Student: What is the starting design, and how does it sit on its target?

Tutor: It is a 79-residue minibinder against a phenylpyruvate tautomerase MIF-related protein from Christensenella.

Target sequence: MPYININTNKQLAPEKKQELQAKLGDLISILPGKTAEQTLIKISDGCDMYRRGFDGPLCMIEIYLYQMQAFQNKAELSGAIVALLEKDYGVPASNLYIKFEEMPIWVSNGALK

Starting binder: SIELAILRYDLREFKKFRRKVQGIHAFAKRLVAAAEAEGAPQEEIQRLKDFRDNYKGDAAKYRAIIQDLQRRIREVLAQ

This is the structural model for those sequences.
Amino acid sequence: MPYININTNKQLAPEKKQELQAKLGDLISILPGKTAEQTLIKISDGCDMYRRGFDGPLCMIEIYLYQMQAFQNKAELSGAIVALLEKDYGVPASNLYIKFEEMPIWVSNGALK
Amino acid sequence: SIELAILRYDLREFKKFRRKVQGIHAFAKRLVAAAEAEGAPQEEIQRLKDFRDNYKGDAAKYRAIIQDLQRRIREVLAQ
Repeated sequence: MPYININTNKQLAPEKKQELQAKLGDLISILPGKTAEQTLIKISDGCDMYRRGFDGPLCMIEIYLYQMQAFQNKAELSGAIVALLEKDYGVPASNLYIKFEEMPIWVSNGALK
Repeated sequence: SIELAILRYDLREFKKFRRKVQGIHAFAKRLVAAAEAEGAPQEEIQRLKDFRDNYKGDAAKYRAIIQDLQRRIREVLAQ
């Protein structure tokens, strides 16, 4: 079960948030065995975020995964996310950070795994 | 080549992760054994068995992934 936590200082209209969560959910399928239906997405907009020397929208995306994914699959996913945020949300690639956390133990559907 | 370097990196990392999963499976087996020996509630024993069995399946999955990476490395080296 993937968890995607996205934080931005950009203000997003509700329909833009719905679009973003749908597109991020679809992109997760780049990772074998992961689906949009299994993915929890949290969007926090209007956040107080600071990066000295950087202007414009900032964004931090944390991707938590149950167990390991191959390097090239993570590279492909992150490239697609960078393109999405830059093209459709005006977040420059230099202002976007993506972090992967691969967890060997998880709880989903009320069960320890 | 870049492809070979990536495959070798993934092989090393998946072997390390498989070792972690195998350790969790061994630990889960010990938890089941201890719970049975202590006469824990059957509901608790069943949850521990499900936890154990999940990691048995995951260990087999990593064996298959590692074998595929090894095959792909051999194919690249044969070029």

Two binder helices make contact. The first runs along the target's Gln67 to Phe71 and reaches its Pro104 and Ile105. The second meets the target's Tyr66, Gln67, Leu112 and Lys113. All structures and outcomes here come from computation rather than experiment.

Student: How does the first round, F14W in the binder's first helix, fare?

Tutor: It is inferior by the score. The binder's Phe14 rests on Met68, Gln69 and Ala70 in a target loop. With tryptophan, no reliable complex is predicted, perhaps because the double ring is too bulky. The starting design remains the incumbent, our best so far.

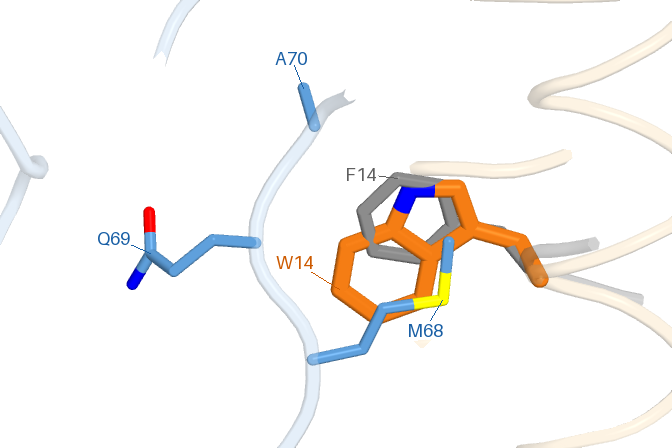
F14W beside target Met68, Gln69 and Ala70, with the old side chain gray, the new one orange and target residues blue. Only one of the repeated predictions is pictured each time, with dashes for its possible hydrogen bonds; the description keeps to bonds found in a majority of the models.

Student: What about Y62T, in the second helix?

Tutor: The two tie by the score, so the incumbent stays. The binder's Tyr62 packs against target Gln67 and hydrogen-bonds to it and to the Met68 backbone. Threonine makes no lasting contact, which suggests those interactions bring little net gain.

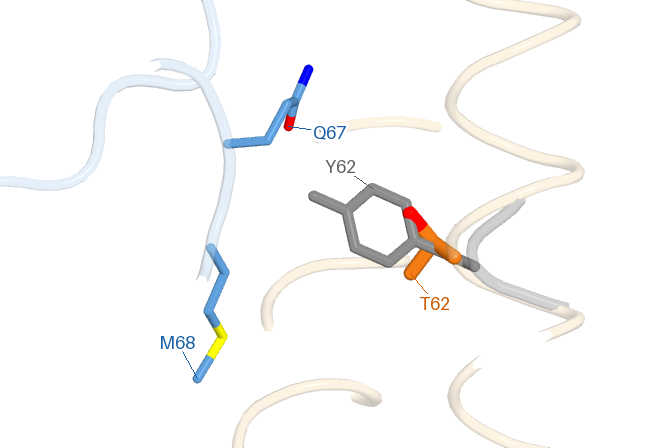
Y62T with the target's Gln67 and Met68.

Student: And F14L?

Tutor: By the score it is inferior, and it is dropped. The binder's placement becomes uncertain. Leucine is hydrophobic too, but may lack the flat face that phenylalanine lays across the target's Met68 to Ala70.

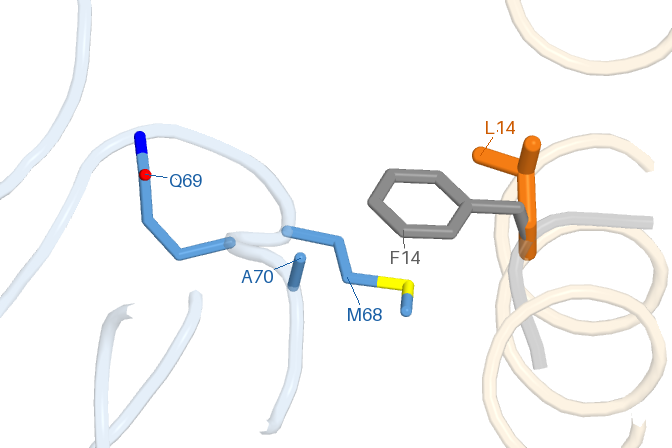
F14L near target Met68, Gln69 and Ala70.

Student: What does D58A do in the second helix?

Tutor: It is superior by the score and becomes the incumbent. The binder's Asp58 hydrogen-bonds to target Tyr66 and Gln67, whereas alanine only grazes Gln67. The binder's Lys20 also loses contact with target Pro104. Lost contacts don't explain a gain, but alanine favors helices and may avoid the cost of stripping water from a carboxylate.

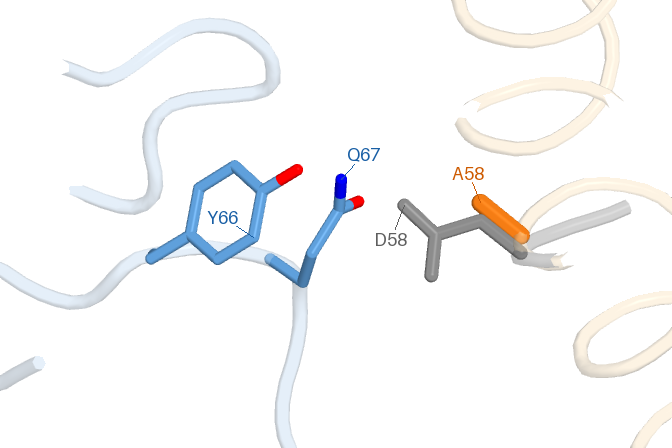
D58A alongside the target's Tyr66 and Gln67.

Student: With Ala58 in place, how does Y62H compare?

Tutor: This substitution is superior by the score, so it is carried forward too. Histidine keeps tyrosine's packing against target Gln67 but neither hydrogen bond. A compact ring may fit better, though the contacts don't establish why, and threonine was tested with Asp58 still present.

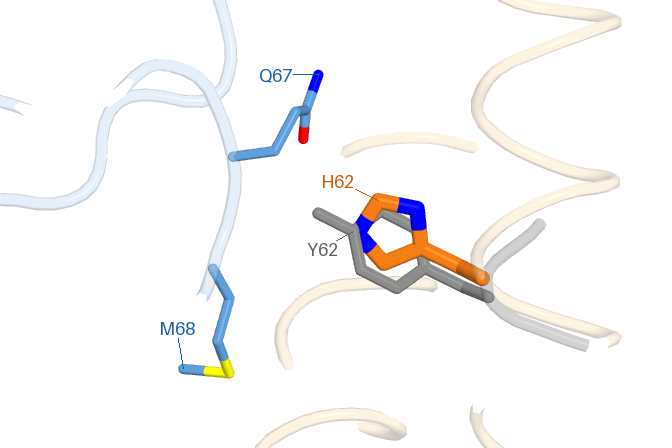
Y62H next to target Gln67 and Met68.

Student: What happens with F17R in the first helix?

Tutor: It is far inferior by the score. In the incumbent, the binder's Phe17 lies against target Gln67, Met68, Glu102 and Pro104. Arginine might pair with that glutamate in principle, but no dependable arrangement emerges. Covering methionine and proline probably matters more, and Phe17 stays.

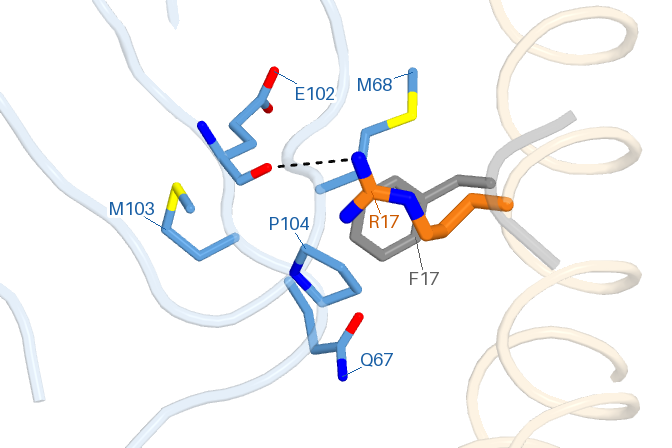
F17R among target Gln67, Met68, Glu102, Met103 and Pro104.

Student: How about N54S in the second helix?

Tutor: Serine proves inferior by the score and is discarded. The binder's Asn54 hydrogen-bonds to target Tyr66, while the shorter serine merely brushes Tyr66 and Lys113. The binder's Tyr55 also loses a hydrogen bond to Tyr66, though it gains contact with target Ile105. Asparagine's reach seems useful.

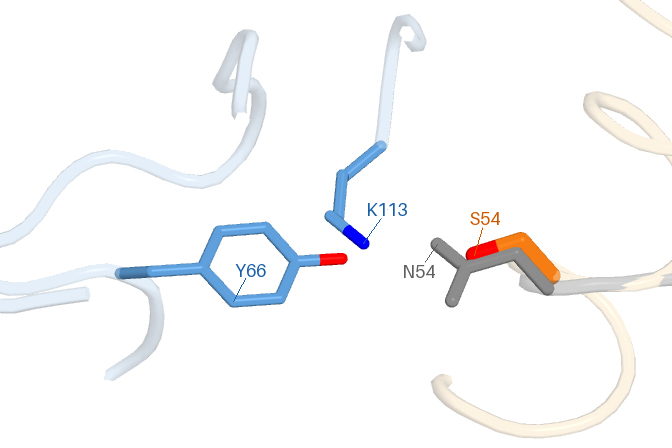
N54S with target Tyr66 and Lys113.

Student: Where does E13D, in the first helix, land?

Tutor: It lands far inferior to the incumbent by the score. The binder's Glu13 packs against target Met68, and with aspartate the binder has no well-defined position. The charge is unchanged, so shorter reach or weaker helix preference could be responsible.

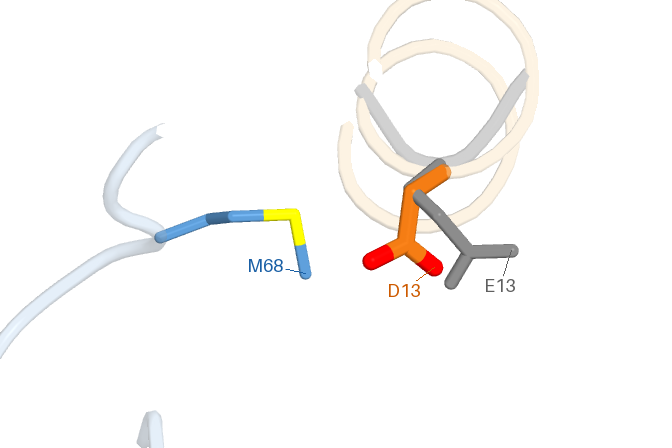
E13D beside the target's Met68.

Student: And E13Y at the same position?

Tutor: Tyrosine is also far inferior by the score. A ring could plausibly take over glutamate's contact with target Met68, yet no trustworthy complex is predicted. Extra hydrophobic surface apparently isn't enough here.

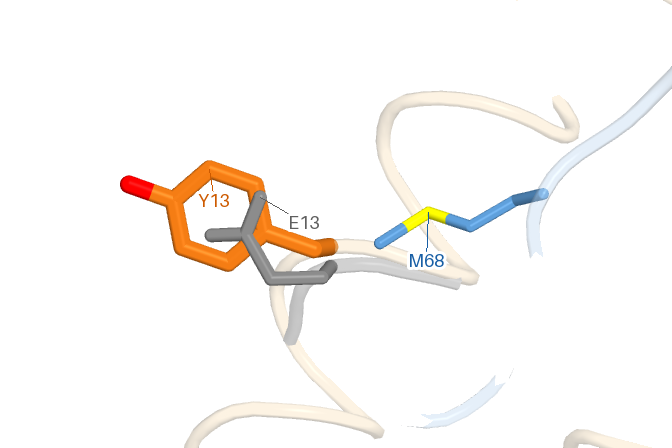
E13Y near target Met68.

Student: What does the next round, E13R, give?

Tutor: The result is far inferior by the score, so Glu13 stays. Arginine keeps the contact with target Met68, hydrogen-bonds to the Gln69 backbone and forms a salt bridge with Glu102. It also brings positive charge close to target Lys74, and that repulsion may outweigh the additions. Together, the three substitutions suggest that both glutamate's shape and its charge matter.

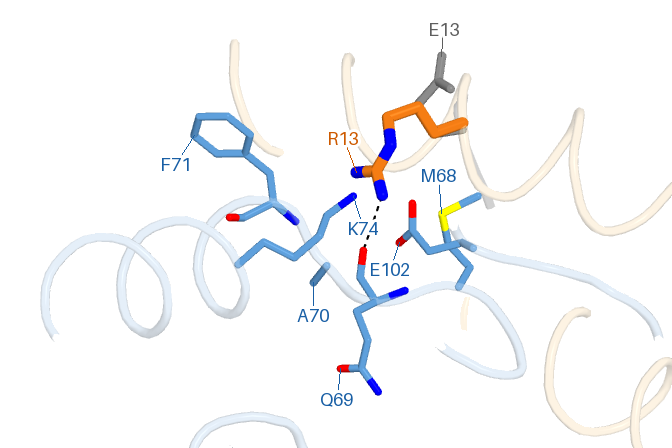
E13R amid target Met68, Gln69, Ala70, Phe71, Lys74 and Glu102.

Student: How does F51I do in the second helix?

Tutor: It is level by the score and isn't adopted. Isoleucine packs against target Leu112 as phenylalanine does, so a ring seems optional. Elsewhere, the binder's Asn54 gains contact with target Lys113, and its Tyr55 loses the hydrogen bond to target Tyr66.

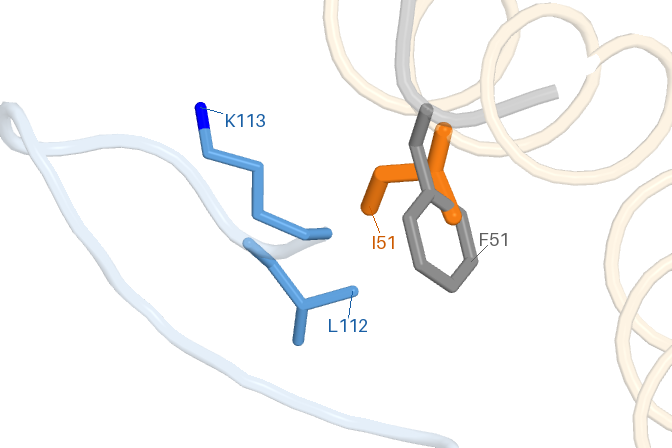
F51I with the target's Leu112 and Lys113.

Student: And F51Y?

Tutor: By the score this one is far inferior, and Phe51 remains. Tyrosine still meets target Leu112 and adds Lys113. The bond from binder Tyr55 to target Tyr66 goes, but it also goes with isoleucine, so the contacts don't account for the drop. Possibly the hydroxyl is poorly accommodated in a nonpolar spot.

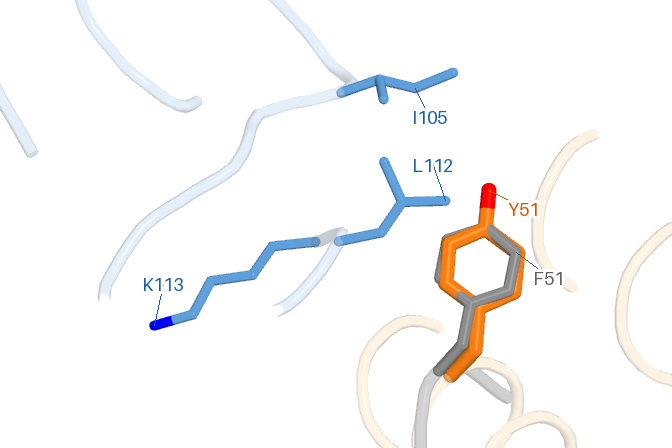
F51Y near target Ile105, Leu112 and Lys113.

Student: What comes of F14I?

Tutor: Isoleucine is far inferior by the score and leaves the binding geometry unresolved. It branches close to the backbone, which may suit both the helix and the target's Met68 to Ala70 surface less well than phenylalanine.

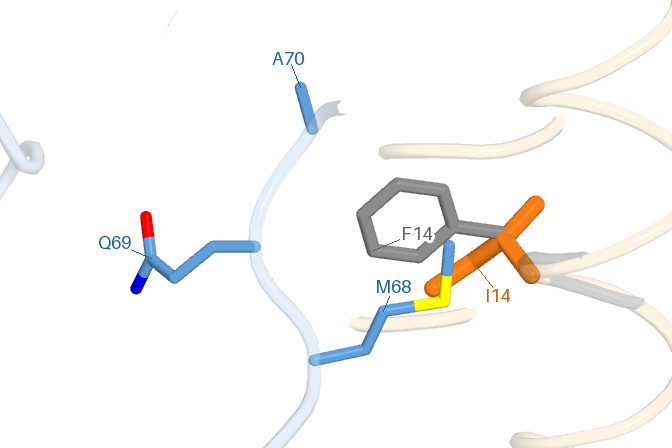
F14I beside target Met68, Gln69 and Ala70.

Student: Then how does F14A compare?

Tutor: It too is far inferior by the score, with no credible placement. A methyl group presumably leaves bare most of the target loop surface that the binder's ring covers.

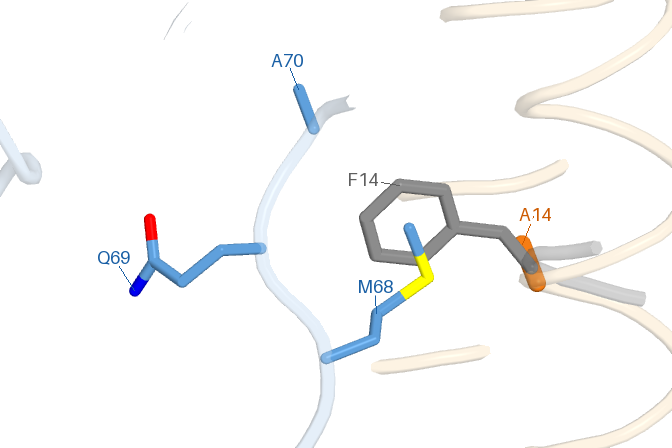
F14A with target Met68, Gln69 and Ala70.

Student: What about F14E?

Tutor: Again the design is far inferior by the score, and the complex is uncertain. Glutamate would put a charge where the ring meets target Met68 and Ala70. Since larger, smaller, aliphatic and charged replacements all fall behind, phenylalanine's particular shape seems important. The incumbent keeps it.

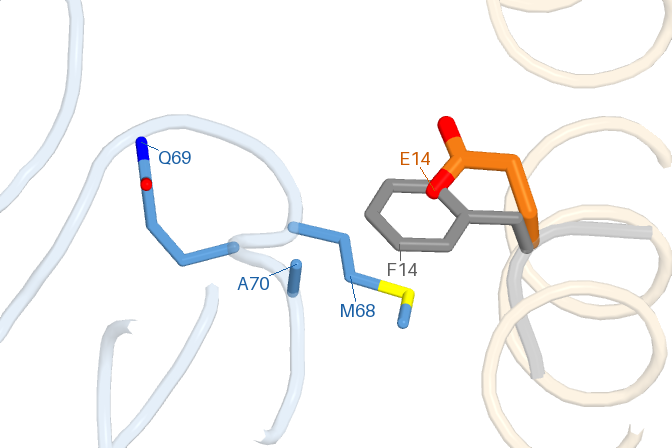
F14E near the target's Met68, Gln69 and Ala70.

Student: How does D10E fare in the first helix?

Tutor: Far inferior by the score, it is set aside. The binder's Asp10 touches target Ala70 and Phe71 and hydrogen-bonds to the Phe71 backbone. With glutamate there is no convincing docked structure. A backbone partner has little freedom to adjust, so one extra methylene may spoil the geometry.

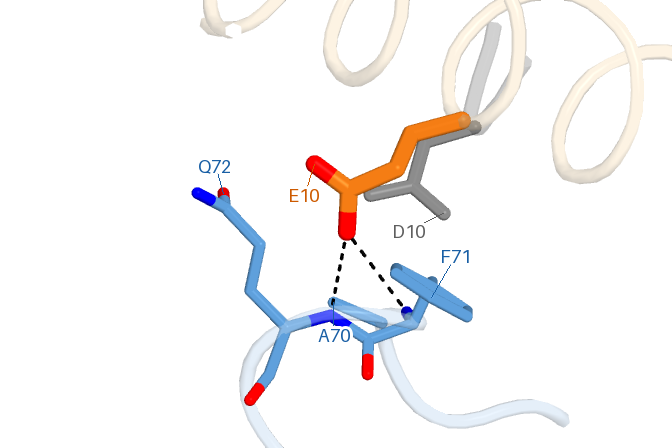
D10E alongside target Ala70, Phe71 and Gln72.

Student: And I6V, earlier in that helix?

Tutor: The score shows no real difference, so Ile6 stays. Both side chains rest against Phe71 in a target helix, suggesting that isoleucine's extra carbon adds little.

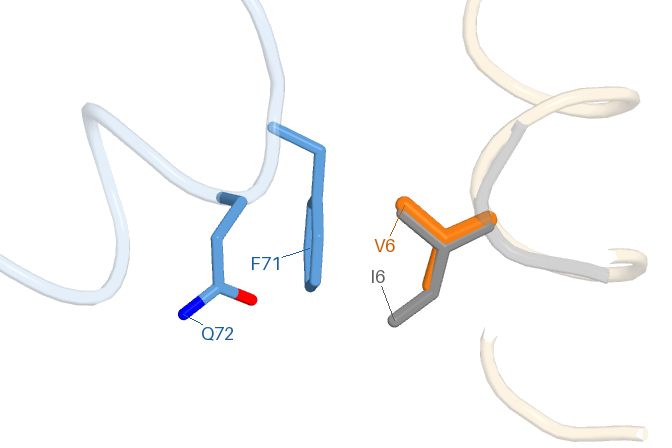
I6V with target Phe71 and Gln72.

Student: What does Y55K do in the second helix?

Tutor: It is far superior by the score and becomes the incumbent. Like tyrosine, lysine hydrogen-bonds to target Tyr66 and the Pro104 backbone and packs against Lys113. The bond to the Lys113 backbone disappears, while the binder's Asn54 gains contact with that residue. Such similar contacts don't explain so large a gain, but a flexible chain may reach these oxygens with less strain, and its positive tip suits a backbone carbonyl.

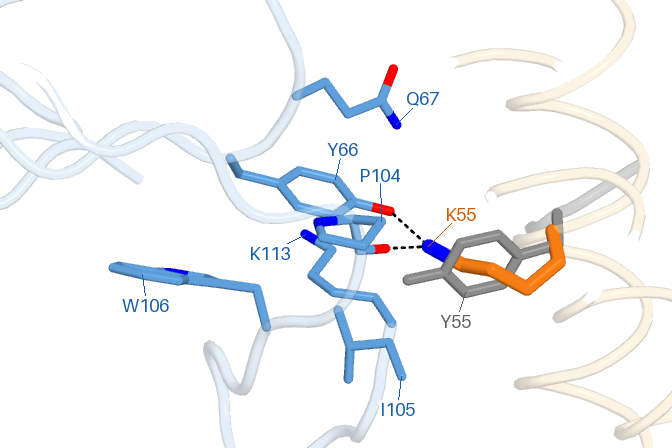
Y55K among target Tyr66, Gln67, Pro104, Ile105, Trp106 and Lys113.

Student: Which design is best overall?

Tutor: The one carrying D58A, Y62H and Y55K. It is far superior to the start by the score, and its interface is predicted with confidence.

Final binder: SIELAILRYDLREFKKFRRKVQGIHAFAKRLVAAAEAEGAPQEEIQRLKDFRDNKKGAAAKHRAIIQDLQRRIREVLAQ

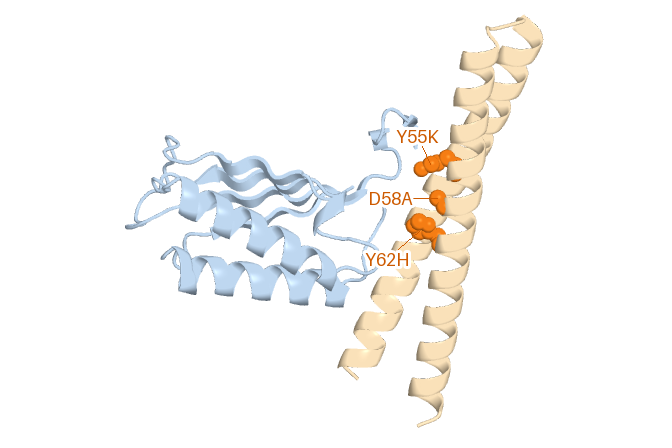
The whole final complex, with the target pale blue, the binder pale orange and side chains that differ from the start as orange spheres.

Student: So what does this target want from a binder?

Tutor: The predictions favor a closely fitted first helix. That means binder Phe14 over the target's Met68 to Ala70, Phe17 against its Met68 and Pro104, Glu13 beside its Met68, and the short Asp10 bonding to its Phe71 backbone. Binder position 6 accepts isoleucine or valine. The binder's Tyr9 and Ile24 also cover target Phe71 and Ile105 respectively, though neither is tested.

On the binder's second helix, they favor phenylalanine or isoleucine at 51 against target Leu112, and Asn54 and Lys55 as partners for target Tyr66. Near target Gln67, they prefer alanine at binder position 58 and histidine at 62.

They disfavor replacing the binder's Phe14 or Glu13, putting arginine at 17, lengthening Asp10, shortening Asn54 or adding a hydroxyl to Phe51. Extra hydrogen bonds are no goal in themselves, since every retained substitution gives up at least one.